# Single substitutions in a nanobody designed against a UspA domain-containing protein

The target was a UspA domain-containing protein, of which the sequence used may represent one domain.

Target sequence: MHYFAGTASVHTTAAICDYLDERATATDTVTVVAVTPPGDPTARRDAQEALNVAPVRLATVGEINTELREDDGEPAEVLLETAAAADVDELVIASVDGISNESAAVGSTAHAVLEAATLPVVVVPGPEL

Starting nanobody: ELQLVESGGGLVQAGGSLTVSCAASGRSFSQYSVGWSRQAPGKERELVAGINSDGSTYYADSVKGRFTISRDNAKNTLYLQMNSLKPEDTAMYYCAASLLTFHSRWSLETFNYWGQGTQVTVSG

This is the structural model for those sequences.
Amino acid sequence: MHYFAGTASVHTTAAICDYLDERATATDTVTVVAVTPPGDPTARRDAQEALNVAPVRLATVGEINTELREDDGEPAEVLLETAAAADVDELVIASVDGISNESAAVGSTAHAVLEAATLPVVVVPGPEL
Amino acid sequence: ELQLVESGGGLVQAGGSLTVSCAASGRSFSQYSVGWSRQAPGKERELVAGINSDGSTYYADSVKGRFTISRDNAKNTLYLQMNSLKPEDTAMYYCAASLLTFHSRWSLETFNYWGQGTQVTVSG
Repeated sequence: MHYFAGTASVHTTAAICDYLDERATATDTVTVVAVTPPGDPTARRDAQEALNVAPVRLATVGEINTELREDDGEPAEVLLETAAAADVDELVIASVDGISNESAAVGSTAHAVLEAATLPVVVVPGPEL
Repeated sequence: ELQLVESGGGLVQAGGSLTVSCAASGRSFSQYSVGWSRQAPGKERELVAGINSDGSTYYADSVKGRFTISRDNAKNTLYLQMNSLKPEDTAMYYCAASLLTFHSRWSLETFNYWGQGTQVTVSG
């Protein structure tokens, strides 16, 4: 299985890893992608911190790859385009990208992915406070 | 658009040394993981060495200890120093690049940018 995950925060990556740790094995591949605007060093640093969680948490998975995409496009579109190019079996996203105490609904990126995806999508609960 | 051009291939005697180079253009090289693959006549293409943007490296068992990969981001250039060359190292050597950072196993299928190749021939 090749699992493909989108994240923008350490907490989102951790939630995704909680799901994947129960499913992905030494014969599987996990790719975790973060999308940031070009030319934003703070956003780039935060995205890299989020990505760094995956290889630590998923050390027993056979292949772990990360990608930081600097792109002006909508995160959902960039994520789906990247997944389509990678011949992925399952896309994993959080219901909200980042920490939210007040919003209970599916975030805009998750909503857009679900509307446009042509492959299985798993939505994990957003991070808790 | 990232473009890759290899050079430095040639004929070398067994036990000899050779350095092949890959010049990148069109985009900054520094954010890519880059590597060398090779394809010998009648064989599958194999990844022989790679280096992530953070400097961590990969070597295939067949070349470990003999080949050294390095990069110069200021010059947008990737190098493969090949020592103690054997006839079985004879192949077309291809430079490749990926936006992925590889944290465990490296796979050829994840490289998106490829050069045209440079021929390395090792004679007995």

The site lay along the target strand from E63 to E67, together with G62 in the preceding loop and P55 in a nearby helix. The starting nanobody met it through CDR3, pairing backbone to backbone with the strand. Residues are numbered sequentially along each chain, without an antibody scheme. Nothing was measured in the lab: a model predicted every structure, and its assessment of the interface decided each outcome.

## 1. L100R

The first mutant placed arginine at CDR3 position 100, where leucine had rested against target N65 and E67. It came out far behind the starting design in the prediction, and no reliable pose emerged. Although the nearby E67 might seem to invite a positive charge, a long, charged side chain was probably a poor replacement for leucine's compact, nonpolar surface.

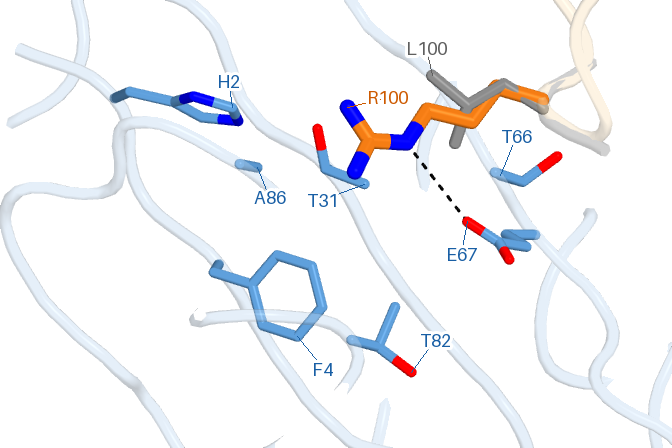
L100R with target H2, F4, T31, T66, E67, T82 and A86, showing the old side chain in gray, the new one in orange and target residues in blue. The close-ups each come from a single predicted structure, whose polar contacts are dashed; only those that persist from model to model count as bonds in the text.

## 2. L100K

Lysine next replaced the same leucine beside target N65 and E67. This mutant was strongly disfavored by the calculation, so the starting design remained the running best. Its placement on the target was also uncertain. The matching results suggested that the trouble went beyond arginine's particular shape, and that charge did not compensate for leucine's packing.

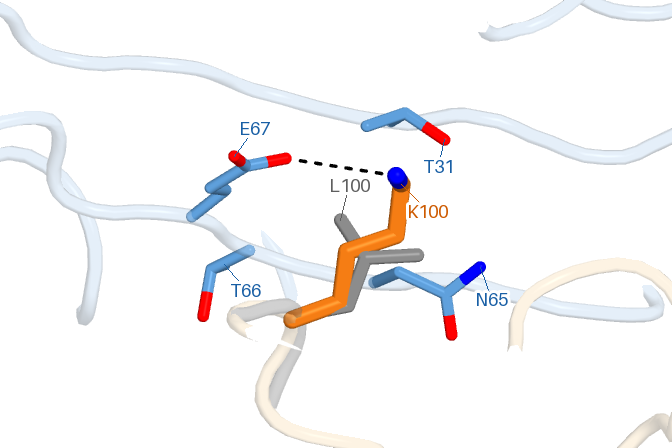
L100K with target T31, N65, T66 and E67.

## 3. S104N

Binder S104, which hydrogen-bonded to the backbone of target G62 and I64, was changed to asparagine. The predicted effect was positive, and the mutant became the running best. N104 kept those bonds, reached the backbone of target V61, and lay against E63 and I64. Its slightly longer side chain, able to donate and accept hydrogen bonds, appeared to suit the exposed backbone where the target's loop entered the strand.

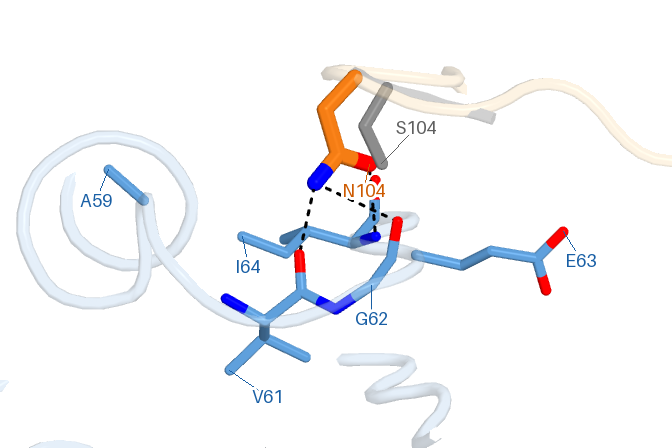
S104N with target A59, V61, G62, E63 and I64.

## 4. H103G

This substitution removed the side chain of binder H103, a residue that contacted target P55, I64, N65 and T66, hydrogen-bonded to T66, and paired with the backbone of I64. The mutant underperformed the running best in silico by a wide margin and could not be placed with confidence. Glycine can still form backbone bonds, so the likely costs were the missing ring and a more flexible CDR3.

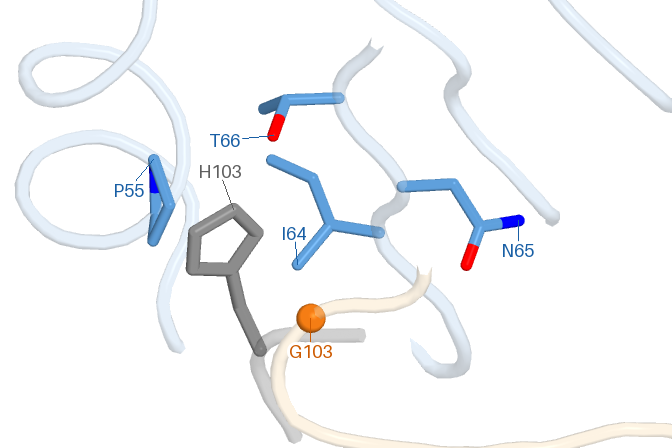
H103G with target P55, I64, N65 and T66.

## 5. N104R

Arginine replaced binder N104, which bonded to the backbone of target V61, G62 and I64 and touched E63 and I64. The mutant was predicted to bind much worse, and asparagine was retained. No dependable pose was available to inspect, but a space that accommodated serine and asparagine may have been too tight for arginine.

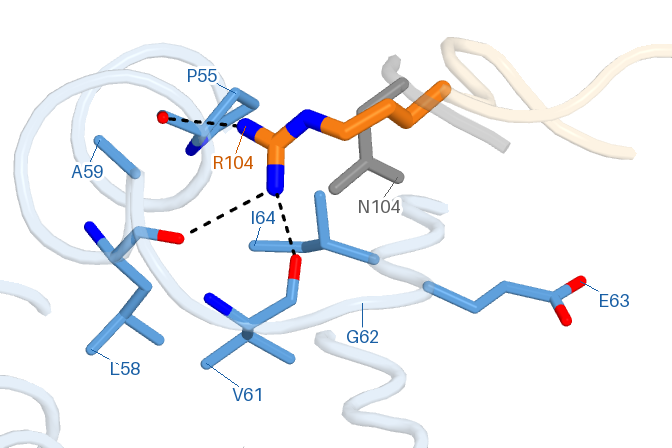
N104R with target P55, L58, A59, V61, G62, E63 and I64.

## 6. L99H

Binder L99, which leaned on target E67 at the other end of the strand, became histidine. The mutant came out ahead in the prediction, giving a running best that carried L99H and S104N. H99 touched the same glutamate and formed no new bond, so the contacts alone did not explain the gain. A polar ring may simply have been a better neighbor for a carboxylate than leucine was.

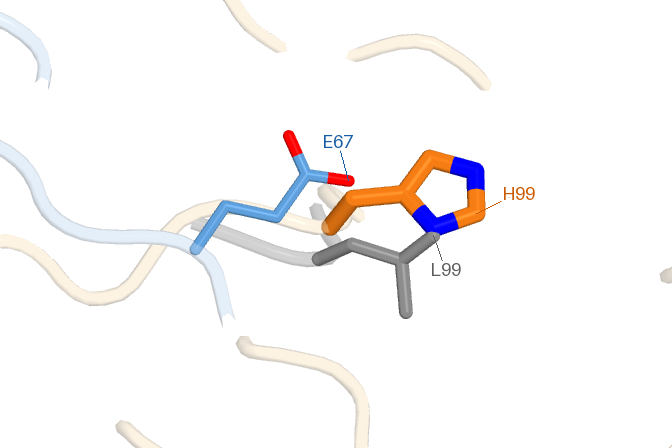
L99H with target E67.

## 7. Y32I

In CDR1, isoleucine replaced Y32, which had no persistent contact with the target. The prediction was essentially unchanged, and the substitution was not carried forward. I32 likewise made no lasting contact, which probably explained why the loss of the aromatic ring and its hydroxyl mattered so little.

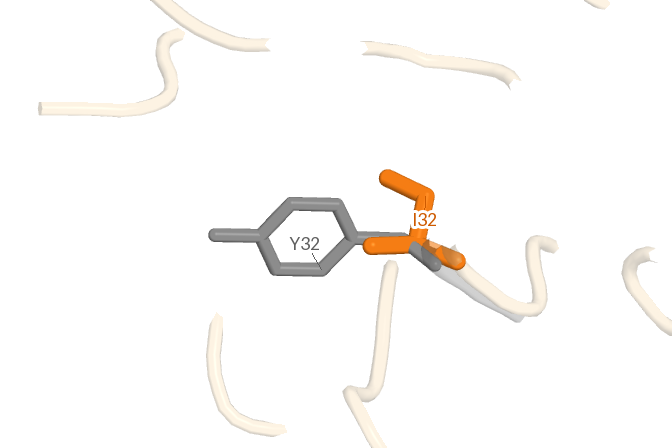
Y32I, with no target residue near enough to be drawn.

## 8. F102K

The ring of binder F102, in CDR3, lay against target N65 and was exchanged for a lysine side chain. The predicted effect was strongly negative, and phenylalanine stayed. The mutant yielded no trustworthy complex. A flat aromatic face can cover an asparagine amide and help organize a loop, and flexible, charged lysine probably did neither well.

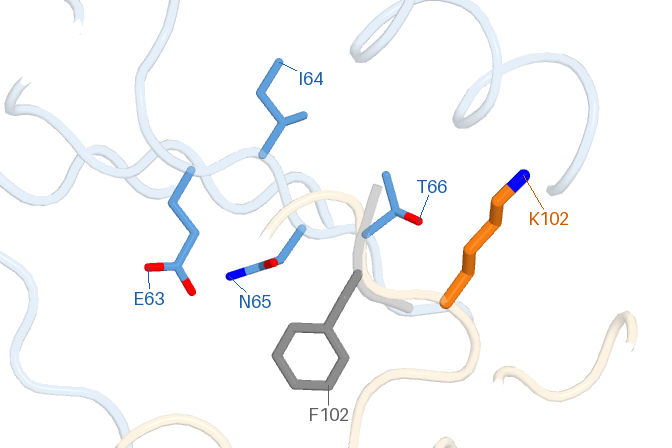
F102K laid onto the earlier design's pose, with target E63, I64, N65 and T66.

## 9. H103N

Asparagine replaced binder H103, which spanned target P55, I64, N65 and T66 and hydrogen-bonded to I64 and T66. The calculation heavily disfavored this mutant. N103 still touched P55 and I64, preserved the hydrogen bonds, and added another to the I64 backbone, but it no longer packed against N65 or T66. Together with the glycine result, this suggested that hydrogen bonding could not replace the surface covered by the histidine ring.

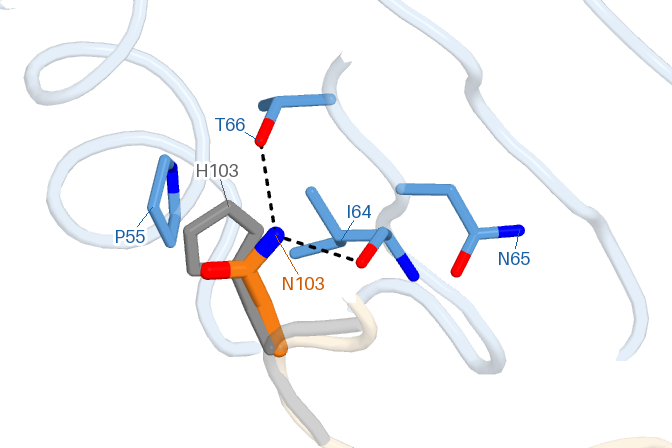
H103N with target P55, I64, N65 and T66.

## 10. N104R

N104R was tested again, now in the presence of H99, replacing the asparagine that bonded to the backbone of target V61, G62 and I64. It again fell far behind the running best in the prediction.

This time the nanobody adopted a shifted pose, with R104 bonding to the backbone of target P55, L58 and V61, and both pairing with and touching I64. Binder T101 gained hydrogen bonds to target T66 and contact with E67. However, binder F102 left target N65, and binder H103 lost both its P55 contact and its backbone pairing with I64. Accommodating arginine thus seemed to displace neighbors whose contacts were worth more than the new bonds.

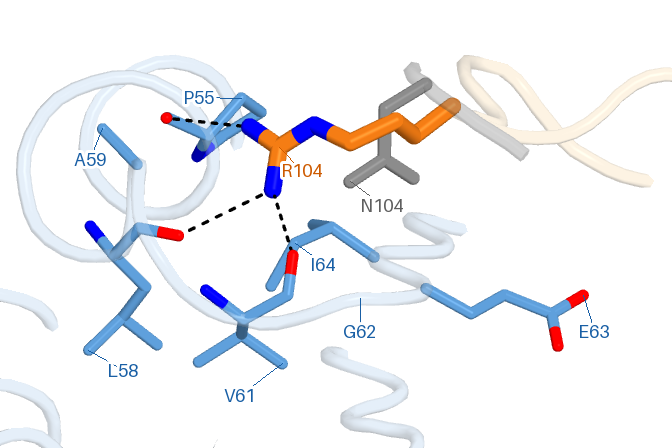
N104R with target P55, L58, A59, V61, G62, E63 and I64.

## 11. T110I

Farther along CDR3, T110 only grazed target E63 and N65 and was changed to isoleucine. The mutant greatly underperformed in silico, and its pose was unresolved. Such faint original contacts did not account for so large an effect. One possibility was that a wholly nonpolar side chain was poorly tolerated beside these polar target residues.

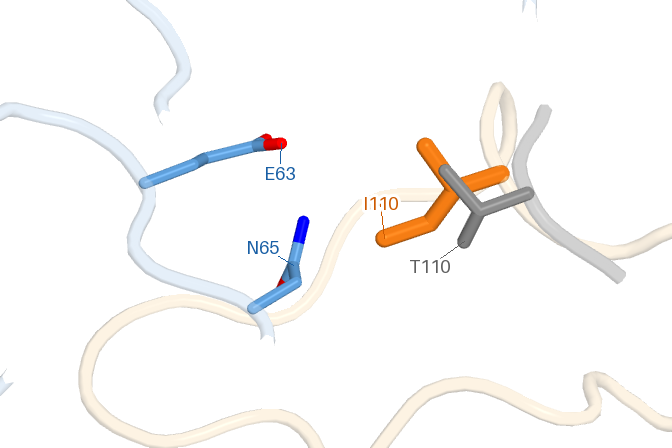
T110I with target E63 and N65.

## 12. N104Q

Glutamine lengthened binder N104 by one methylene while keeping the amide that had bonded to the backbone of target V61, G62 and I64. Binding was predicted to be much worse, and no credible pose was obtained. Because the functional group was unchanged, reach was the likely problem: serine and asparagine fitted here, whereas the longer glutamine and arginine apparently did not.

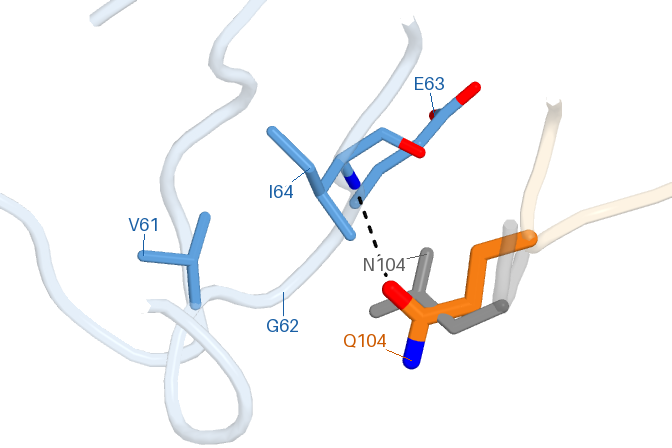
N104Q with target V61, G62, E63 and I64.

## 13. T110R

Arginine replaced binder T110, which lay at the fringe of target E63 and N65. This mutant was favored by the calculation and became the running best, retaining L99H and S104N. R110 packed against target E63, formed a salt bridge with it, and hydrogen-bonded to target T29. Its length and charge probably turned a marginal position into a useful one, through polar interactions that isoleucine could not offer.

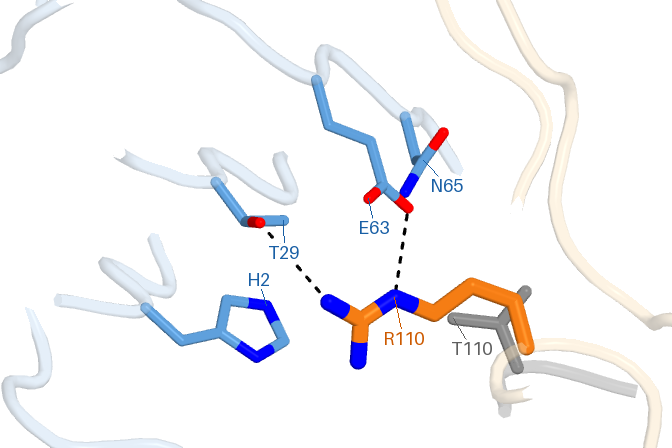
T110R with target H2, T29, E63 and N65.

## 14. Q31S

In CDR1, Q31 hydrogen-bonded to R44 on a target helix and was shortened to serine. The mutant came out about level in the prediction, leaving the running best unchanged. S31 made no sustained contact with the target, which implied that the peripheral bond to R44 contributed little.

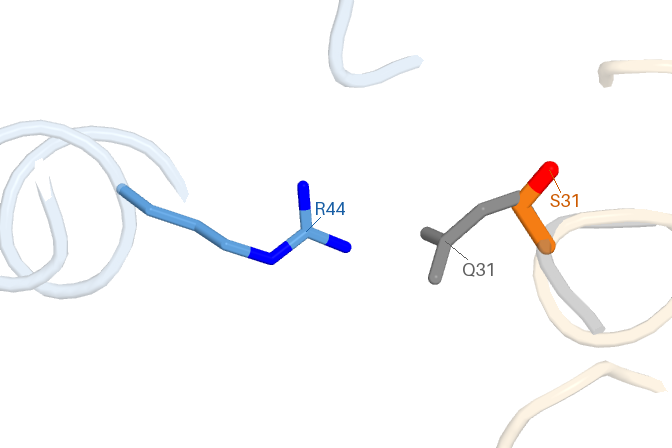
Q31S with target R44.

## 15. L100T

Threonine replaced binder L100, which in the running best rested on target N65. The predicted effect was negative, and leucine was kept. T100 still touched N65 and added a hydrogen bond to target E67, while binder H99 gained contact with target R69. However, binder F102 lost N65, and binder R110 lost its bond to T29 and its packing against E63. Considered alongside arginine and lysine, this suggested that leucine's nonpolar bulk helped hold the rest of CDR3 in position.

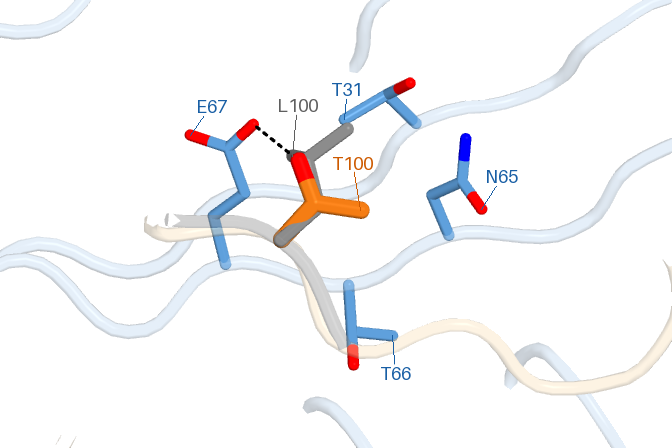
L100T with target T31, N65, T66 and E67.

## The best design and the target's preferences

The best design overall combined L99H, S104N and T110R. It far outperformed the starting nanobody in silico, and its interface was predicted with confidence.

Final nanobody: ELQLVESGGGLVQAGGSLTVSCAASGRSFSQYSVGWSRQAPGKERELVAGINSDGSTYYADSVKGRFTISRDNAKNTLYLQMNSLKPEDTAMYYCAASHLTFHNRWSLERFNYWGQGTQVTVSG

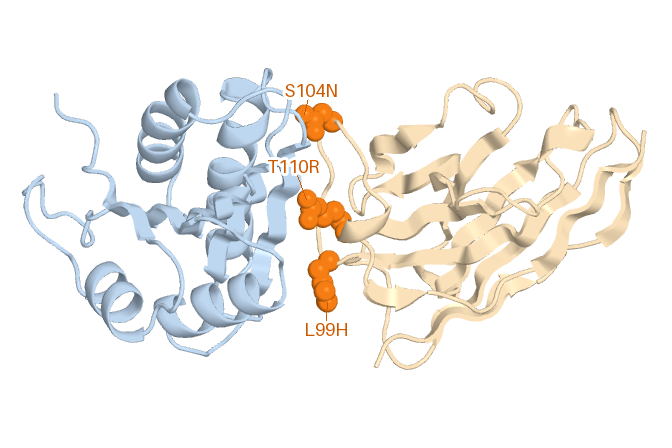
The whole final complex, with the target in pale blue, the binder in pale orange and the side chains that differ from the start as orange spheres.

The predictions favored a CDR3 laid along the target's E63 to E67 strand, with the backbones of binder T101 and H103 paired to target T66 and I64. Around target N65, they preferred leucine at binder position 100, phenylalanine at 102 and histidine at 103. On the flanks, they favored histidine at 99 beside target E67, asparagine at 104 against the backbone of target V61, G62 and I64, and arginine at 110 reaching target E63 and T29. Binder R105 and S107 also contacted E63 but were not varied, and the substitutions tested in CDR1 made little difference.

The calculation disfavored positive charge at binder positions 100 and 102, threonine at 100, removal of the ring at 103, side chains longer than asparagine at 104, and isoleucine at 110. Despite the site's glutamates, added arginine or lysine helped only at 110, where it replaced a residue with almost no contact to lose. Extra hydrogen bonds were favored only when the central packing of CDR3 stayed intact.